Fitting an antibody to the active-site face of Thioredoxin-T

The surface covered by this antibody surrounds the active-site cysteines of Thioredoxin-T from Drosophila melanogaster. It includes a tryptophan-bearing loop and the start of the helix that follows, with an acidic patch on one side and a short, largely polar stretch on the other. All structures and binding effects described here were computed, not measured.

The target's thioredoxin domain: VYPVRNKDDLDQQLILAEDKLVVIDFYADWCGPCKIIAPKLDELAHEYSDRVVVLKVNVDENEDITVEYNVNSMPTFVFIKGGNVLELFVGCNSDKLAKLMEKHAG

The starting antibody Fv: VH: QVQLVQSGAEVKKPGASVKVSCKASGYTFTDYFLNWMRQAPGQGLEWMGWIVPDMGEAKYADKFQGRVTFTLDTSISTAYMELSRLRSDDTAVYYCARASDDGTYLPYWGQGTLVTVSS VL: DVVMTQSPLSLPVTLGQPASISCRSSQSLKTRLGIYNLHWYLQKPGQSPQLLIYKASNRFSGVPDRFSGSGSGTDFTLKISRVEAEDVGVYYCMQSLHDPYTFGQGTKLEIK

Modelled complex:
Amino acid sequence: VYPVRNKDDLDQQLILAEDKLVVIDFYADWCGPCKIIAPKLDELAHEYSDRVVVLKVNVDENEDITVEYNVNSMPTFVFIKGGNVLELFVGCNSDKLAKLMEKHAG
Amino acid sequence: QVQLVQSGAEVKKPGASVKVSCKASGYTFTDYFLNWMRQAPGQGLEWMGWIVPDMGEAKYADKFQGRVTFTLDTSISTAYMELSRLRSDDTAVYYCARASDDGTYLPYWGQGTLVTVSS
Amino acid sequence: DVVMTQSPLSLPVTLGQPASISCRSSQSLKTRLGIYNLHWYLQKPGQSPQLLIYKASNRFSGVPDRFSGSGSGTDFTLKISRVEAEDVGVYYCMQSLHDPYTFGQGTKLEIK
């Protein structure tokens, strides 16, 4: 899972993803649910590495990105393909995260 | 219509254990942390810890580490708190509560379970 | 542990008058987004606590607009603009930025 440094870094990663699905994990260090789902997200990132680019954005370090995507709850997973937001998912349900990743990766 | 329904009041002797249940409805059980709190008679609220229904992982406040265990049965959307080696100062109302999305506040509480420890 | 200190501990109020409750934390509760993990609960007589205000200033669904929260850093205030009979109970602040989560000792609001 790639830790996004700033807005320019995010924009570059979105370009480098080309036609792959991009999944952005918006998280905070004080967010308990974020910490719990992180190992599963890592597992999924490896499993789908041929079709999916998984990014993480620390909301406390990237206020501009967080506001741009209107993230109000953590964790929030944003699914992007071809520069278009496909879906947002809020919460720490690992089975649902896996299902959404498979749904949008194909 | 989120509801948390707890098991009934218990009377225990010192040295025993108690297990309180908390049955959840009106939401997807595995989407949210459950927190446990207690309140001794005439006293304030004390946070005991949380459990993650999706993964079964629990966090305990240091004061209760070694005496409390949180468990769950996701097939019936039910969480359990077990407190062992009971003392008279464990007499309290015990609450479960469903956390917010980010785990930082508690919008929905169970009705509470009085546990009385007396010899 | 972060100590949450409420003032006053007992608050007799005349119906229709304003009320104000203070909560002070021993450590800052500020995040970089300006989010304060400080929340207010009301426990009415014989009931479970109910959420009033989350993250310092946000009213929970169904909470009347006579309740408001404010504050920053270590100092937070809950205000009731016009106290009603149904507001009787014990008010608790809670912080959830630092482990373990901790509550204030409570403020008992009564109609005098």

Antibody residues are marked HC (heavy chain) or LC (light chain), and unmarked residues belong to the target. Numbering is sequential along each chain and follows no antibody scheme.

In the starting model, the first two HC loops covered G32, P33, I36 and the stretch from C92 to S94. The third reached W30, M74 and V90, while the LC met W30, V59, D60 and E63. Each round made replacements in the parent sequence, meaning the best design up to that point.

Round 1. With HC T30N/D54S, the modelled complex seemed about as tightly bound as before. In the parent, HC T30 hydrogen-bonded to N93, and HC D54 to S94, although HC D54 also lay near the like-charged D95. The variant could not be placed reliably, so the fate of those bonds was unclear. Neither replacement was kept.

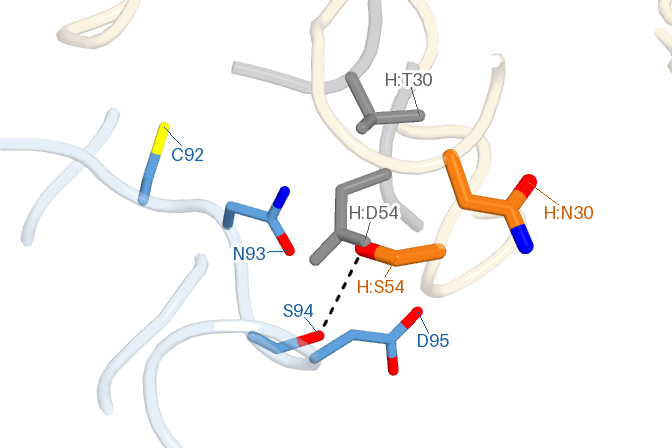
HC T30N/D54S beside target C92, N93, S94 and D95, with old side chains in gray, new ones in orange and target residues in blue. Dashes in these pictures mark polar contacts in a single prediction; the description keeps to bonds found in a majority of the models.

Round 2. Set against the parent sequence, HC W50M/D54S was predicted to bind worse. HC W50 had rested against I36, and methionine offered a slimmer, more flexible side chain in place of its ring. With no dependable model of the variant, the loss could not be traced to either replacement, and both were dropped.

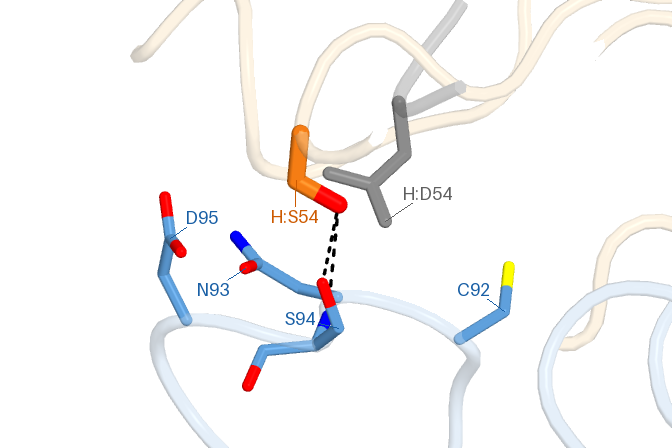
HC D54S with the target stretch from C92 to D95.

Round 3. For HC D54S/D101L, the computed verdict was a slightly improved binder. HC S54 exchanged the aspartate's bonds to S94 for a hydrogen bond to the C92 backbone and contact with N93. HC L101 lay against V90, as the aspartate there had. Removing a negative charge near D95 and giving V90 a nonpolar partner may both have helped. This became the parent sequence.

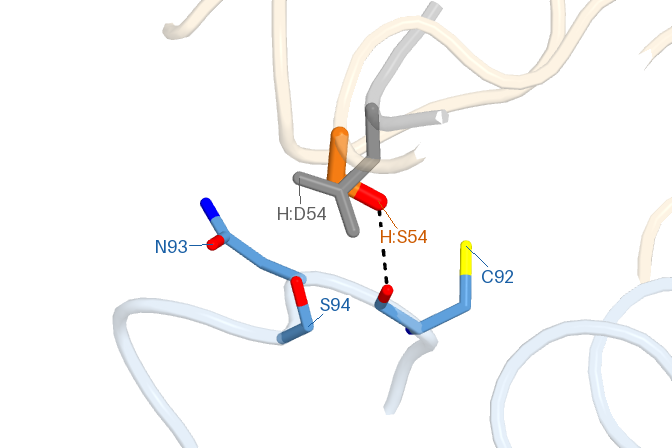
HC D54S alongside target C92, N93 and S94.

Round 4. HC E57L with LC R32K was predicted to disfavor complex formation. HC E57 had touched I36, while LC R32 lay against D60 and hydrogen-bonded to its backbone. Leucine suits a nonpolar neighbor and lysine preserves the charge, but the variant's position was too uncertain to explain the result. The parent stood.

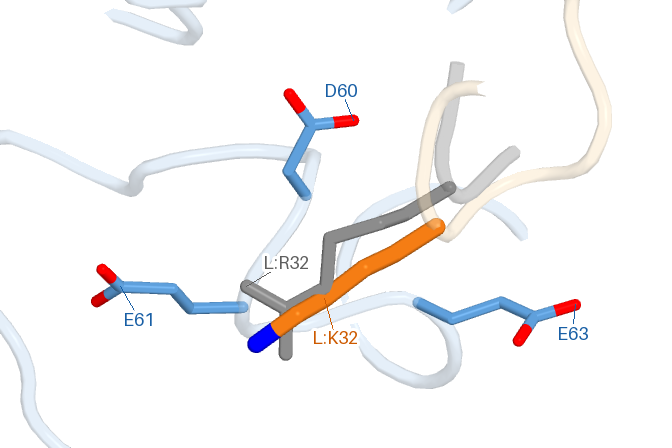
LC R32K near target D60, E61 and E63.

Round 5. The predicted grip of the HC T30N/M55L variant tightened. HC L55 kept the methionine's contact with I36 and also reached S94, whereas HC N30 lost the threonine's hydrogen bond and only grazed N93 and D95. Elsewhere, HC S54 gained a backbone hydrogen bond with S94, LC I35 met W30, and HC D102 lost its packing against M74. A closer fit around S94 may have outweighed the losses. Both replacements were carried forward.

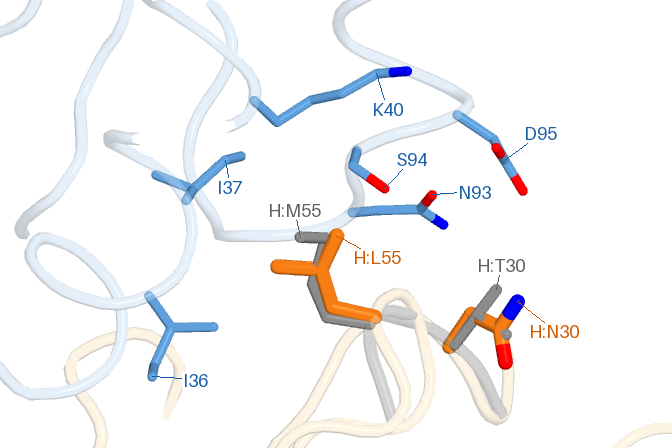
HC T30N/M55L with target I36, I37, K40 and N93 to D95.

Round 6. With HC T28D/W50M, the complex seemed about as tightly bound in the prediction. HC T28 had only brushed N93 and K96, but the aspartate formed a salt bridge with K96. HC M50 took over the tryptophan's contact with I36. New contacts with C92 and I37 came with lost ones at G32 and W30, so the changes may have cancelled out. The parent was retained.

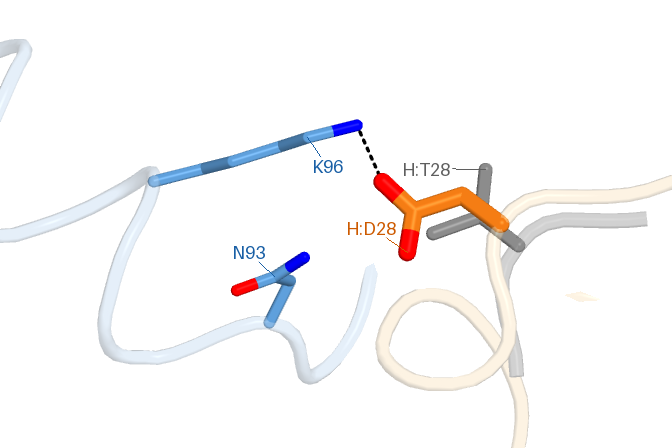
HC T28D next to target N93 and K96.

Round 7. Compared with the parent sequence, HC W50M/E57L/S100N with LC R32K was computed to be roughly equivalent. HC M50 and HC L57 both stayed on I36, the methionine adding P33, and HC position 100 made no lasting contact in either form. LC K32 kept the contact with D60, bonded to its backbone and reached E63. Among other shifts, however, HC F33 lost G32 and I36, perhaps offsetting those gains. Nothing was carried forward.

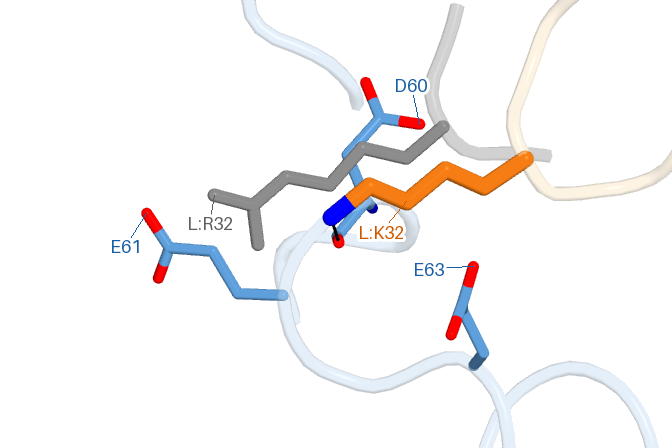
LC R32K beside target D60, E61 and E63.

Round 8. For HC L34I/L106F with LC R32K/N37L, the predicted verdict was a slight improvement. LC N37 had scarcely reached W30, whereas leucine settled against it, a natural pairing of nonpolar side chains. LC K32 touched D60 as the arginine had. Neither HC position had a steady target contact before or after, so any effect there was probably indirect. All four entered the parent sequence, with their separate contributions unknown.

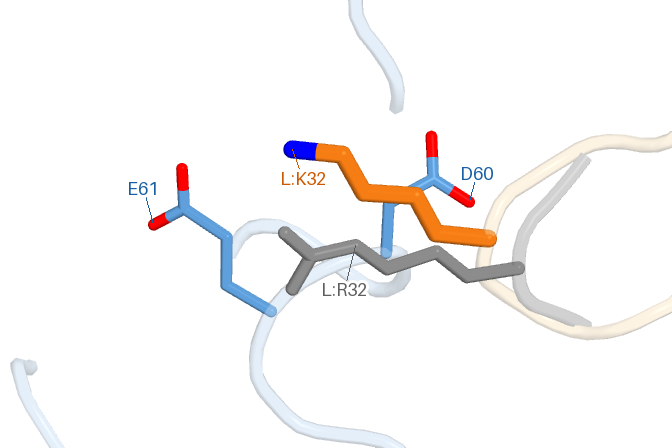
LC R32K with target D60 and E61.

Round 9. HC F33D/S54N/D102T with LC K32R was predicted to strongly disfavor complex formation. HC F33 had covered G32, P33, I36 and C92, and HC S54 had bonded to the C92 backbone. HC D102 had touched W30 and M74, and LC K32 had touched D60. Putting a charge on the nonpolar patch under HC F33 was one plausible cost, but no reliable model emerged to check it. The variant was discarded.

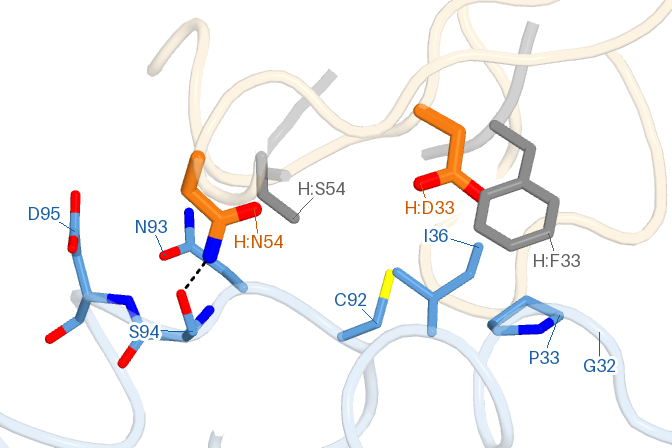
HC F33D/S54N with target G32, P33, I36 and C92 to D95.

Round 10. The modelled grip of the variant with HC W50M and LC Y36N neither tightened nor loosened appreciably. Methionine again maintained the contact with I36, and LC position 36 had no steady partner on the target either way. HC S54 gained a hydrogen bond to S94 and HC L55 reached K40, but HC L101 left V90 and HC K59 came near the like-charged K35. The parent stayed.

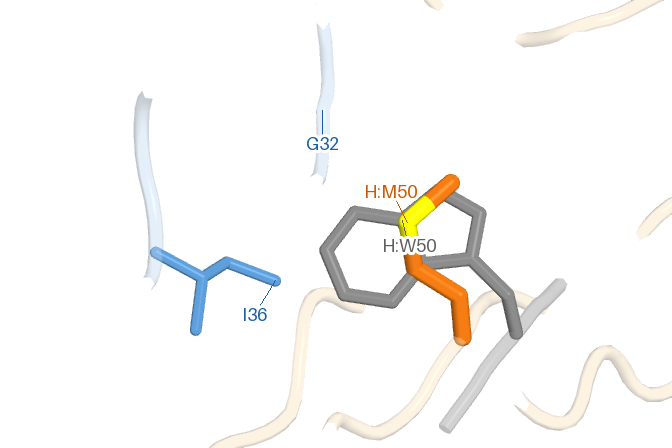
HC W50M beside target G32 and I36.

Round 11. With HC N30S/D31I and LC T31N/L33M, the computed complex seemed far more loosely bound. HC N30 had only skimmed N93, but HC D31 had made a hydrogen bond to N93 and a salt bridge with K96, neither possible for an isoleucine side chain. LC T31 had leaned on W30, and LC L33 on V59 and E63. Losing the aspartate may have mattered, though four simultaneous changes and an uncertain placement left the cause open. None was kept.

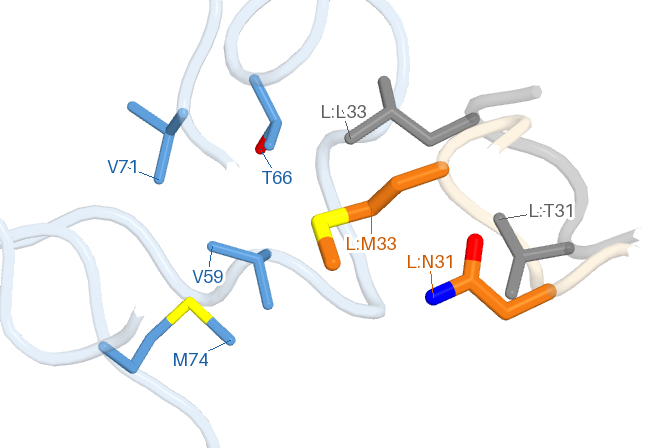
LC T31N/L33M with target V59, T66, V71 and M74, the old binder overlaid on the new pose.

Round 12. Against the parent sequence, HC L101A with LC L97M came out worse in the prediction. LC M97 preserved the contact with W30. HC A101, however, only grazed V90 and its neighbors, and HC E57 lost I36. Alanine was perhaps too short to fill the leucine's place against V90, and the parent was unchanged.

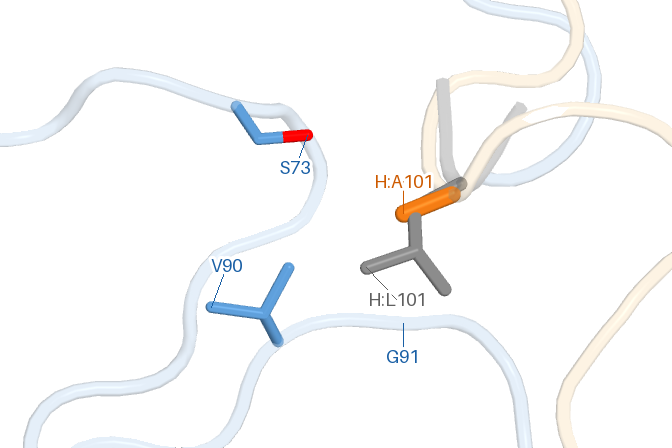
HC L101A near target S73, V90 and G91.

Round 13. For HC N30Y/L101V, the computed verdict was an impaired binder. HC Y30, like the asparagine, hardly met N93. HC V101 made only glancing contacts around V90, and HC E57 again lost I36. Together with the alanine result, this suggested that reach mattered at HC position 101, although neither shortening was tested alone. Both replacements were dropped.

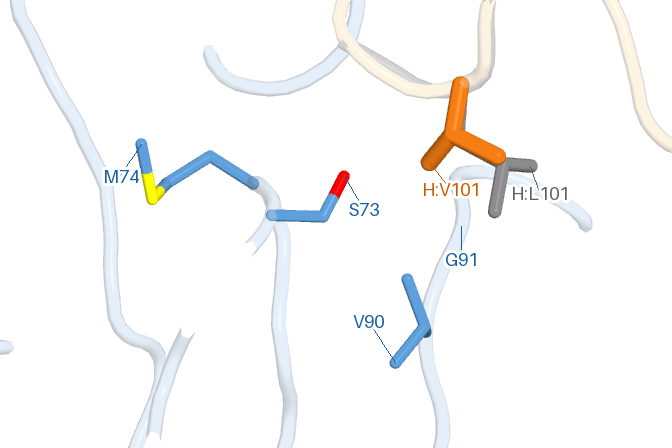
HC L101V near target S73, M74, V90 and G91.

Round 14. HC F33V/W50M was predicted to strongly favor complex formation. Where the phenylalanine had spanned G32, P33, I36 and C92, HC V33 rested on P33 alone. HC M50 covered G32 as well as I36, HC V52 reached C92, and HC S54 gained contact and a hydrogen bond with S94. HC W50M had brought no net gain in earlier combinations, so the benefit may have come from the valine or from shrinking both aromatic residues together, letting the second HC loop settle closer. Both were kept.

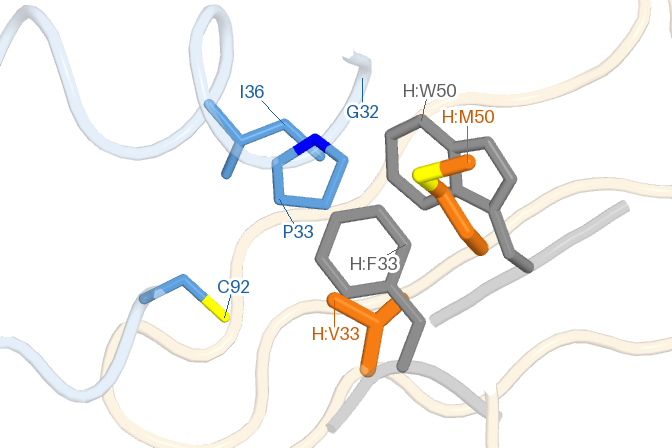
HC F33V/W50M with target G32, P33, I36 and C92.

That variant was the best overall and was predicted to bind far better than the start, with a confidently modelled interface. It carried HC T30N/F33V/L34I/W50M/D54S/M55L/D101L/L106F and LC R32K/N37L.

The final sequence: VH: QVQLVQSGAEVKKPGASVKVSCKASGYTFNDYVINWMRQAPGQGLEWMGMIVPSLGEAKYADKFQGRVTFTLDTSISTAYMELSRLRSDDTAVYYCARASLDGTYFPYWGQGTLVTVSS VL: DVVMTQSPLSLPVTLGQPASISCRSSQSLKTKLGIYLLHWYLQKPGQSPQLLIYKASNRFSGVPDRFSGSGSGTDFTLKISRVEAEDVGVYYCMQSLHDPYTFGQGTKLEIK

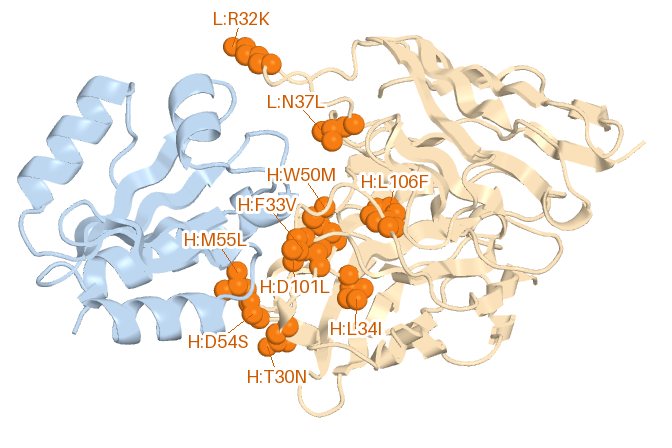
The whole final complex, with the target in pale blue, the binder in pale orange and side chains that differ from the start as orange spheres.

On this target, the predictions favored a nonpolar center of moderately sized side chains, with HC V33, HC M50, HC V52 and HC L55 covering G32, P33, I36 and I37. Beside it, they favored a small, neutral hydrogen-bonding residue, HC S54, at C92 and S94, and an acidic one, HC D31, at N93 and K96. W30 was best surrounded by threonines and leucines (HC T104, LC T31, LC L37 and LC L97), while LC K32 and LC L33 covered the acidic edge.

The predictions disfavored variants that put a charge at HC position 33, removed the acid at HC position 31 or shortened HC L101, even though that leucine was not among the final model's steady contacts. Each of those warnings came from combined replacements. Overall, the predictions favored side chains that fitted well together, and an added salt bridge or hydrogen bond did not guarantee a gain.